The surface this antibody Fv covers is a mix of loops, strands and a little helix, with many acidic side chains and some hydrophobic ones. It belongs to a cold shock domain-containing protein from Gammaproteobacteria.

Target sequence: MLTAVLLTSTTSAPADDEDEDEETAEYDSDDFEEGTVKWFNTKKGYGFITRDQGDDIFVHFRNIKGQGRRSLNDGQKVTYVVIEGDKGLQADHVSPLG

Starting Fv: VH: QITLKESGPTLVKPTQTLTLTCTFSNFSLTSRGARLSWIRQPPGKALEWLALINSEDEKYNNPSLKSRLTVTKDTSKNQVVLTMTNMDPVDTATYYCARAAVLGPVRYWGQGTLVTVSS VL: DIQMTQSPSSLSTSVGDRVTITCRASQGTSAYFAWYQQKPGKAPKLLIYEAKHLHSGVASRFSGSGSGTDFTFTISSLQPEDVATYFCQQRYGNILTFGQGTKLEIK

Predicted complex (target, then binder):
């Protein structure tokens, strides 16, 4: 359980449009993990992924690959990397698996 | 492939300040989750983690050494610098620059540089 | 402050034998535990991460297990090229702590 709701910086829509220039953020292929979306609240824009190891990890819509206000479906298989966020660990580069 | 290389003096006198530079290639310290660590190993002894710096310019030092350690980065040069003050013969070790994942495994290591502290 | 106690400190055995090395952490912790191989004059090489997952390119004779405070590293059938020192490592927050190592030799 996340002890605090973490929103990284801002949730404004204009900031989301500028995220396309961050496609240069590169991760080692060995840093990617697989997991299953435990739940994602589209209205609030965040949720949790259950890692294949069993732990849960926080995901914000901004860290989902794509444009605009991205979302995930409960039970969806995903790939992602683990990063250090302001309030703890979170998933980044979240993409559908398969 | 990712490479890391340590450079700096190999002989330092007691009380002097050690400055080591890690030059790296094929990854960026501006990417989310990117971090770079300094780890040392005295001859025949265990590895000891010293410090890390991440893409957000957050710095974490080994608590037992924290007042002696400073880590800085220059992303334009792909370099991270370790400064360690008040060197002592017990600080003789091979110093490694290393890339650790957020969850702890260290996948990439430099070749290491042996720093000897003696008069 | 987490201390790692690795056992044994040295081990001499024969090609083909099963090798077991253990690490105990001083505090109950998560499964963020790794194992490394180090040959003389070389930097460590990651073998196992998160207690039981084989790093890419590592031979399948290497394995790991454990949880809580007790972790085990196994070589199912020792090969000549496995002569090295082996270290465990744990992550706690942003701090990495290493075991003191096990020197593995062939009789």
């Amino acid at each position: 359980m996340l002890t605090a709701v973490l929103l990284t910086s801002t949730t404004s829509a204009p900031a989301d449009d500028e995220d396309e220039d961050e496609e240069t953020a590169e991760y080692d292929s060995d840093d990617f993990e697989e997991g299953t979306v435990k739940w994602f609240n589209t209205k609030k824009g965040y949720g949790f992924i259950t890692r294949d190891q069993g732990d849960d990890i926080f995901v914000h819509f901004r860290n989902i690959k794509g444009q605009g206000r991205r979302s995930l479906n409960d039970g969806q298989k995903v790939t992602y990397v683990v990063i250090e966020g302001d309030k703890g660990l979170q998933a980044d580069h979240v993409s559908p698996l398969g | 492939q990712i490479t890391l290389k340590e450079s700096g003096p190999t002989l330092v006198k007691p009380t002097q300040t050690l400055t080591l530079t890690c030059t790296f290639s094929n990854f960026s310290l501006t990417s989310r989750g990117a971090r770079l660590s300094w780890i040392r190993q005295p001859p025949g002894k265990a590895l000891e983690w010293l410090a890390l710096i991440n893409s957000e310019d957050e710095k974490y030092n080994n608590p037992s050494l924290k007042s002696r350690l400073t880590v800085t980065k220059d992303t334009s040069k792909n370099q991270v610098v370790l400064t360690m003050t008040n060197m002592d013969p017990v600080d003789t070790a091979t110093y490694y620059c290393a890339r650790a994942a957020v969850l702890g495994p260290v996948r990439y290591w430099g070749q290491g540089t042996l720093v000897t502290v003696s008069s | 402050d987490i201390q790692m106690t690795q056992s044994p400190s040295s081990l001499s055995t024969s090609v083909g034998d099963r090798v077991t090395i253990t690490c105990r952490a001083s505090q109950g912790t998560s499964a963020y535990f790794a194992w490394y191989q180090q040959k003389p004059g070389k930097a460590p090489k990651l073998l196992i991460y998160e207690a039981k997952h084989l790093h890419s390119g590592v031979a399948s004779r290497f394995s790991g297990s454990g949880s809580g405070t007790d972790f085990t590293f196994t070589i199912s059938s020792l090969q000549p090229e496995d002569v090295a020192t082996y270290f465990c490592q744990q992550r706690y927050g942003n701090i990495l702590t290493f075991g003191q190592g096990t020197k593995l030799e062939i009789k």

Every structure and every effect on binding here is computed, not measured. Numbering runs sequentially along each chain rather than following an antibody scheme, and residues marked heavy or light are the binder's.

The first mutant changes R to K at heavy position 107, in CDR-H3. The starting design cannot be placed reliably on the target, so the arginine's contacts are unknown. With this replacement, the binder is predicted to bind far more strongly. Heavy K107 forms a salt bridge with target D30. Both residues are positive, so the shape of the side chain probably matters. This becomes the parent sequence.

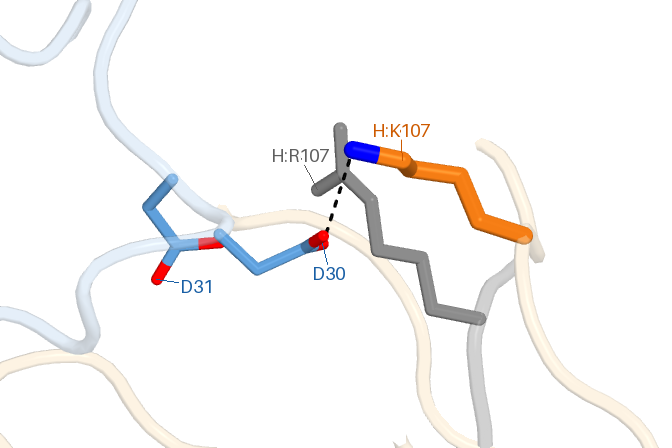
R to K at heavy position 107 beside target D30 and D31, with the old side chain gray, the new one orange and target residues blue. The close-ups each come from a single predicted structure, whose polar contacts are dashed; the text goes by what most predictions agree on, which may be fewer bonds.

Next come P to N at heavy position 105 and H to T at light position 53. The proline has no lasting contact, while the CDR-L2 histidine hydrogen bonds to target Q53 and D55 and rests against the glutamine. Next to the parent sequence, this mutant is modelled to bind about equally well. The pose shifts, heavy N105 stays unengaged, and light T53 keeps only the contacts with target Q53, suggesting that the bond to the aspartate is dispensable. Neither replacement is kept.

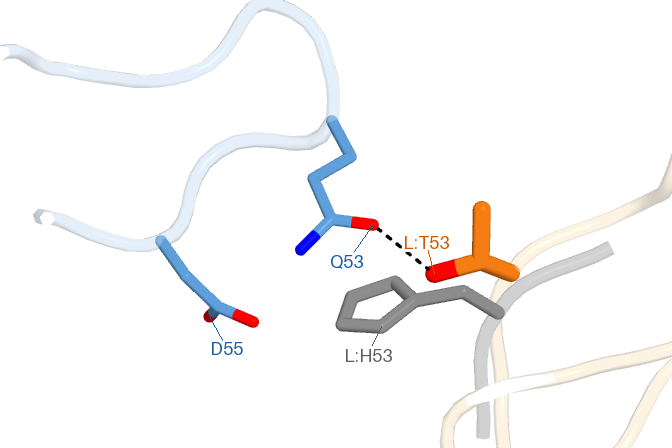
H to T at light position 53, with target Q53 and D55.

Now take V to L at heavy position 102, where the CDR-H3 valine only grazes target V82. If this goes ahead, the parent sequence is expected to be outperformed. The pose shifts and the leucine settles against target I83, probably because its longer side chain reaches the hydrophobic strand more easily. It is carried forward.

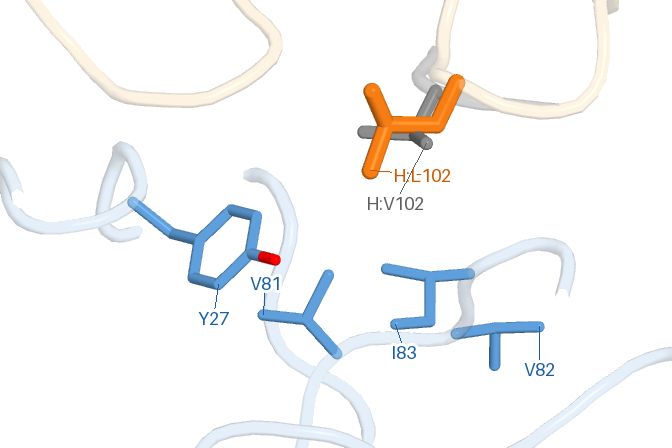
V to L at heavy position 102, with the old binder laid onto the new pose near target Y27, V81, V82 and I83.

Another mutant pairs A to L at heavy position 100 with T to S at light position 29. Neither old residue touches the target consistently. The result is a better predicted binder than the parent sequence. The new residues make no steady contact either, but heavy L102 gains packing against target D31, while light H53 loses a hydrogen bond to the backbone of target Q53. An indirect effect on loop shape is plausible, though neither replacement can take the credit alone. Both are kept.

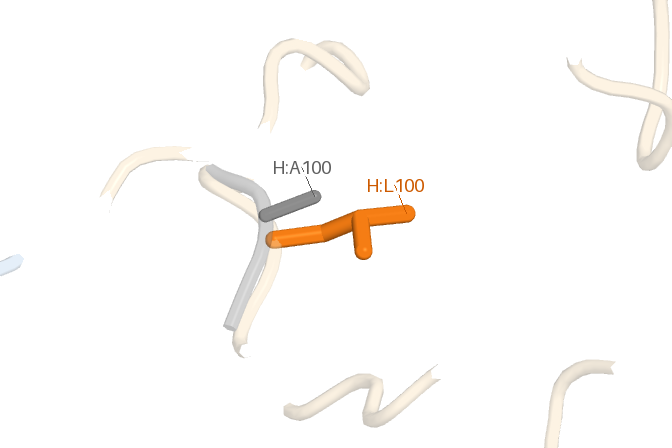
A to L at heavy position 100, with no target residue close enough to draw.

Consider F to Y at heavy position 27 with Y to R at light position 32. The CDR-H1 phenylalanine brushes target D28, and the CDR-L1 tyrosine lies against target E84 and hydrogen bonds to it. Here the pair lowers predicted binding. Heavy Y27 packs against target D28, and light R32 keeps the packing on target E84 and forms a salt bridge with it. These contacts look favorable and do not explain the loss. The parent sequence stays.

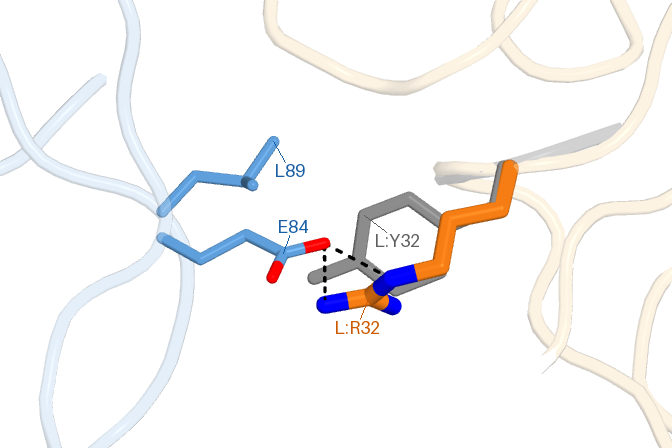
Y to R at light position 32, with target E84 and L89.

H to Q at light position 53 replaces a histidine that packs against and hydrogen bonds to both target Q53 and D55. Edited this way, the binder is predicted to bind less strongly. The glutamine retains packing on target Q53 and a hydrogen bond to target D55. That is a thinner set of contacts, but it may not be the cause. The histidine stays.

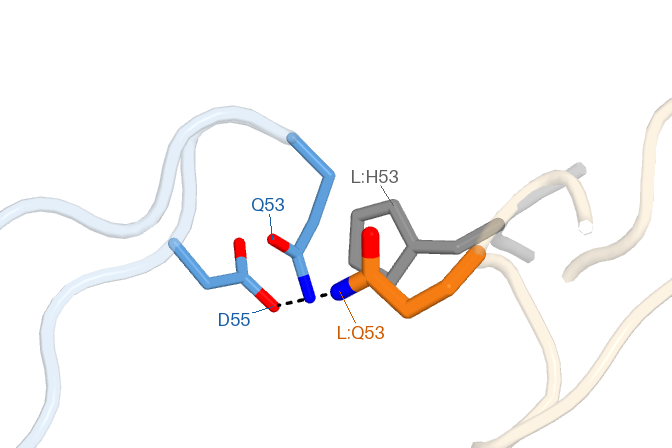
H to Q at light position 53, with target Q53 and D55.

Y to A at light position 32 removes the ring and hydroxyl that meet target E84. Compared with the parent sequence, this mutant is computed to bind about as well. The alanine has no steady contact, so the tyrosine's interactions seem to add little. The replacement is not adopted.

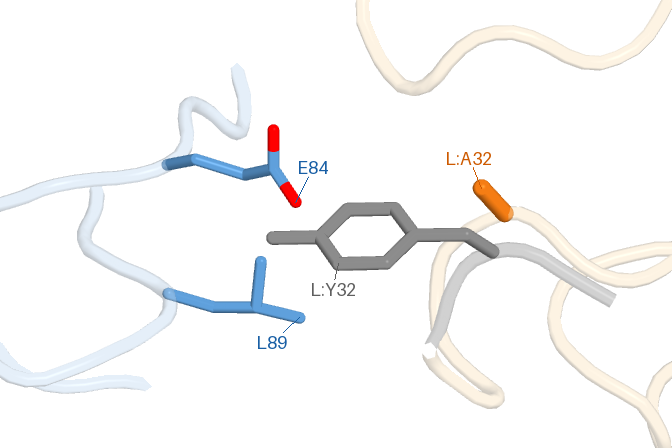
Y to A at light position 32, with target E84 and L89.

R to Y at heavy position 99 changes a CDR-H3 residue that forms salt bridges with target D30 and D31. If it is made, the parent sequence is predicted to be much the better binder. The tyrosine offers only a hydrogen bond to target D31, and a neutral hydroxyl is probably a poor substitute for a positive charge beside neighboring carboxylates. The arginine stays.

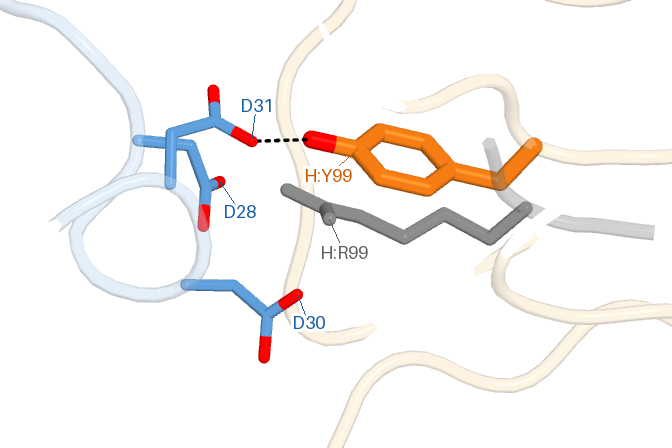
R to Y at heavy position 99, with target D28, D30 and D31.

L to I at heavy position 102 alters a leucine that now sits against target Y27, D31 and V81. This mutant is about as good a predicted binder as the parent sequence. Isoleucine keeps the packing on target Y27 and D31, suggesting that a similarly sized hydrophobe suffices despite different branching. The leucine is retained.

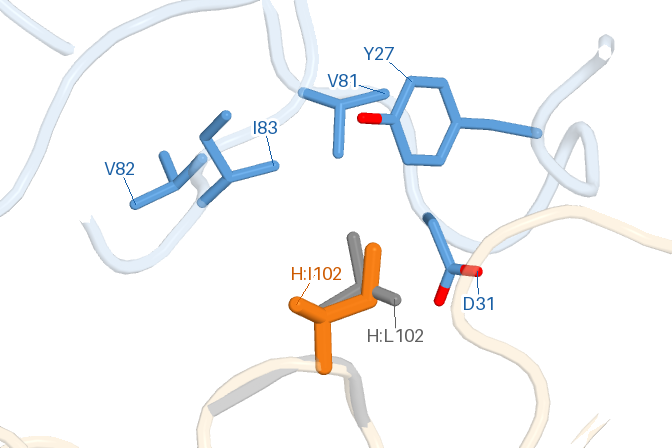
L to I at heavy position 102, with the old binder laid onto the new pose near target Y27, D31 and V81 to I83.

L to K at heavy position 102 starts from those same leucine contacts. Here the replacement sharply lowers predicted binding. The lysine lies against target I83 instead. Heavy L103 gains packing on target E84, and target Q53 hydrogen bonds to the backbone of light L54 in place of light H53. Despite the acids nearby, this spot probably wants a nonpolar side chain. The lysine is dropped.

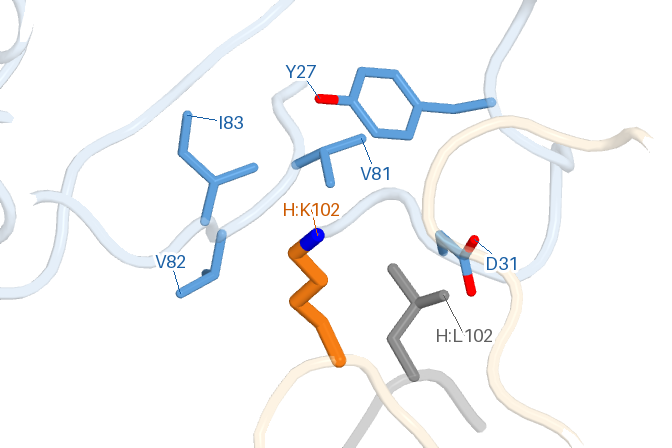
L to K at heavy position 102, with target Y27, D31 and V81 to I83.

K to N at light position 52 replaces a CDR-L2 lysine that forms a salt bridge with target D55. With this change, the binder is expected to bind about as strongly. The asparagine only skims target Q53, whose hydrogen bond again moves from light H53 to the light L54 backbone. The salt bridge appears to be dispensable or compensated for. The parent sequence is unchanged.

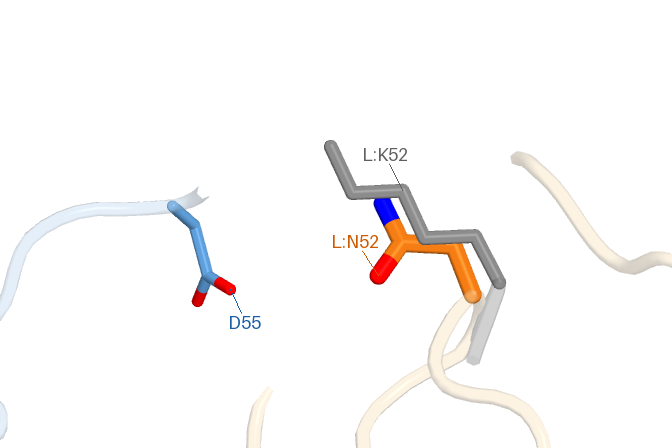
K to N at light position 52, with target D55.

F to I at heavy position 27 comes with Y to D at heavy position 108. The phenylalanine grazes target D28, while the CDR-H3 tyrosine packs against target D30 and hydrogen bonds to it. Next to the parent sequence, this mutant is modelled to bind worse. Heavy I27 packs against target D28, but heavy D108 puts a negative charge beside target D30, which loses its packing with heavy I2 and its backbone hydrogen bond with heavy K107. Heavy R99 trades target D31 for D28, heavy K107 picks up target D31, and heavy S31 hydrogen bonds to target D28. Repulsion is a likely cause, although the replacements are not separated. Neither is kept.

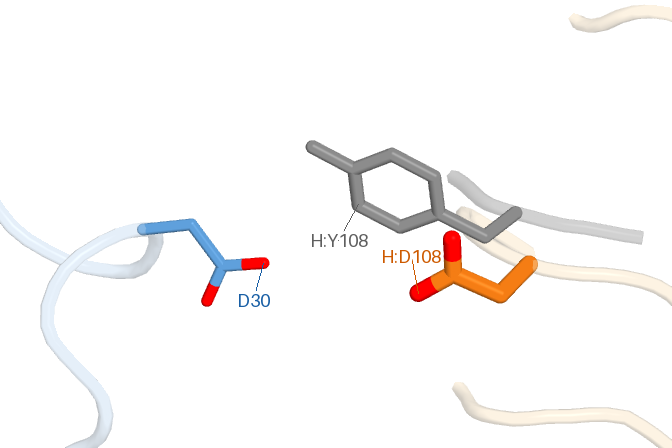
Y to D at heavy position 108, with target D30.

K to R at heavy position 107 is combined with H to T at light position 53. The lysine holds target D30 by both side chain and backbone, and the histidine engages target Q53 and D55. If both go ahead, the parent sequence is expected to remain the better binder. Heavy R107 keeps the backbone hydrogen bond but moves its salt bridge to target D31, and heavy R99 also loses its bridge to target D30. Light T53 merely rests against target Q53. Since the threonine is tolerated in an earlier pairing, poorer charge pairing at target D30 is the likelier cause. Both are discarded.

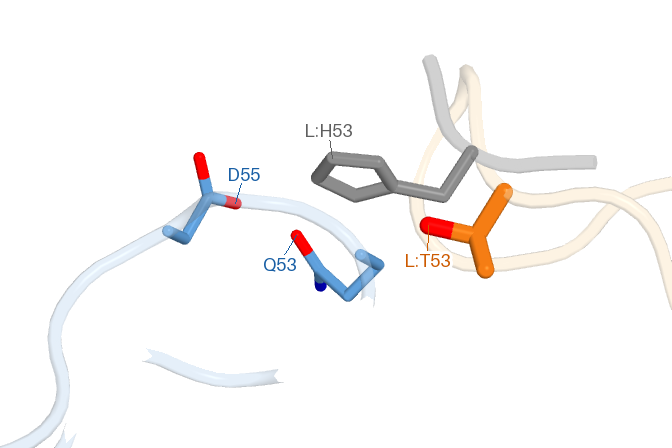
H to T at light position 53, with target Q53 and D55.

R to D at heavy position 99 and K to R at heavy position 107 change both residues that bridge to target D30, the first of which also reaches target D31. This mutant is a far worse predicted binder than the parent sequence. Heavy D99 makes no stable contact, and heavy R107 pairs with target D28 and D31. Heavy I2 and Y108 lose their packing on target D30, as does light H53 on target D55. Reversing a charge beside the aspartates probably does much of the damage, though heavy R107 may contribute. Neither is kept.

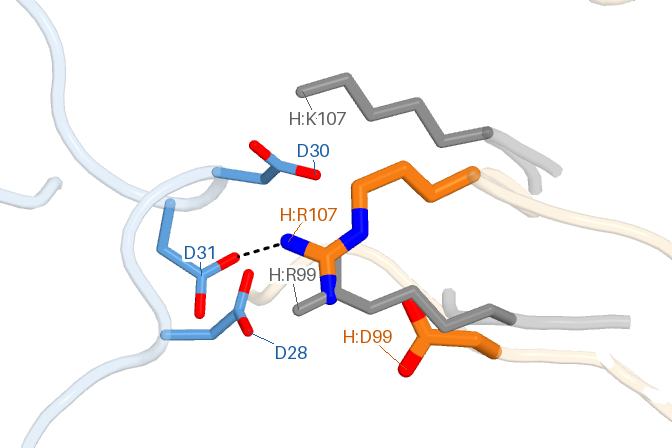
K to R at heavy position 107 and R to D at heavy position 99, with target D28, D30 and D31.

Y to N at light position 32 is paired with E to F at light position 50. The tyrosine contacts target E84, while the CDR-L2 glutamate forms a salt bridge with target R51 and sits near the like charges of target E33 and D55. Here the pair greatly lowers predicted binding. No reliable pose emerges, so there are no new contacts to read. Because alanine is tolerated at light position 32, suspicion falls on the lost salt bridge or the phenylalanine's bulk, without clearing the asparagine. The parent sequence stands.

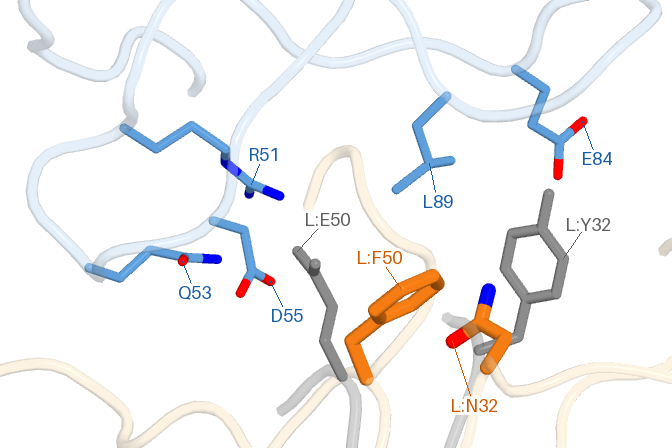
E to F at light position 50 and Y to N at light position 32, laid onto the earlier design's pose near target R51, Q53, D55, E84 and L89.

H to A at light position 53 removes the ring that packs against and hydrogen bonds to target Q53 and D55. So edited, the binder is predicted to bind about as strongly. The pose shifts and the alanine rests against target Q53. The histidine's hydrogen bonds therefore seem optional, which leaves the glutamine result unexplained. The alanine is not carried forward.

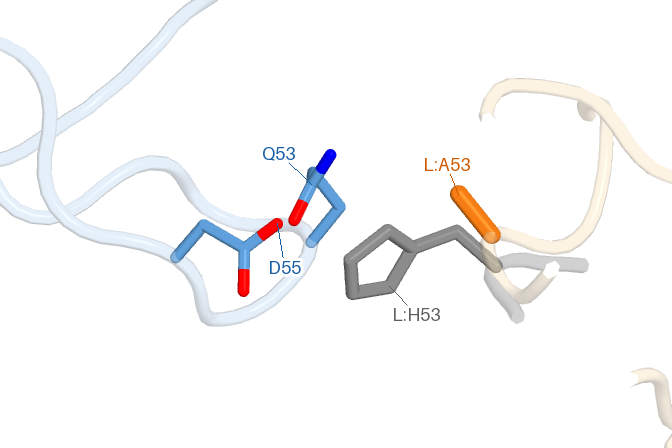
H to A at light position 53, with target Q53 and D55.

A to N at heavy position 101 changes a CDR-H3 residue in glancing contact with target D31. Beside the parent sequence, this mutant is computed to bind about equally well. The asparagine touches target D31 just as lightly. Target D30 loses its salt bridge with heavy R99 and its backbone hydrogen bond with heavy K107, so this network apparently tolerates some loosening. The alanine stays.

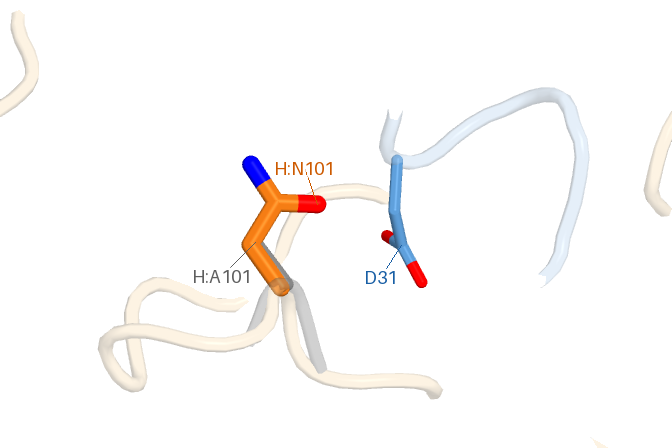
A to N at heavy position 101, with target D31.

The best design overall carries heavy L100, L102 and K107 together with light S29. It has a confidently modelled interface and is predicted to bind far better than the start.

Final Fv: VH: QITLKESGPTLVKPTQTLTLTCTFSNFSLTSRGARLSWIRQPPGKALEWLALINSEDEKYNNPSLKSRLTVTKDTSKNQVVLTMTNMDPVDTATYYCARLALLGPVKYWGQGTLVTVSS VL: DIQMTQSPSSLSTSVGDRVTITCRASQGSSAYFAWYQQKPGKAPKLLIYEAKHLHSGVASRFSGSGSGTDFTFTISSLQPEDVATYFCQQRYGNILTFGQGTKLEIK

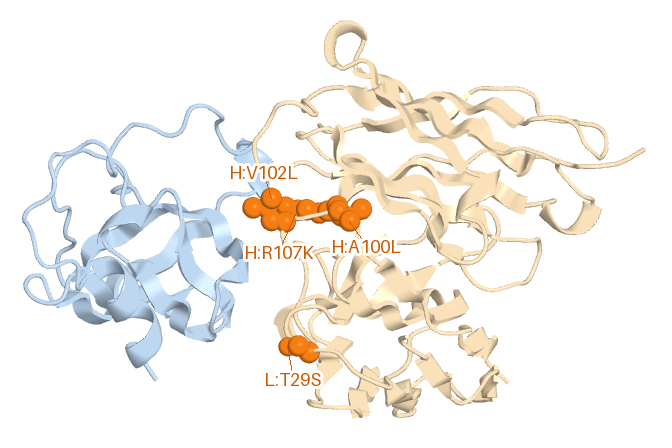
The whole final complex, with the target pale blue, the binder pale orange and side chains that differ from the start as orange spheres.

For this target, the predictions chiefly favor a CDR-H3 that combines positive charge with hydrophobic packing. They prefer arginine at heavy position 99 and lysine at heavy 107 against the target's D30 and D31 pair, probably supported by heavy Y108. Heavy position 102 does best with leucine or isoleucine against target Y27 and D31. Heavy R32, bridging to target E23 and D92, and heavy L103, resting on target V82 and L89, also line the interface but are never varied.

On the light chain, E50 looks worth keeping opposite target R51, though the evidence comes from a double mutant. Light positions 32, 52 and 53 can each give up polar contacts at little predicted cost, although glutamine at light 53 does worse. Above all, the predictions favor avoiding loss of the positive charge at heavy 99, arginine at heavy 107, lysine at heavy 102, and acidic side chains facing target D30.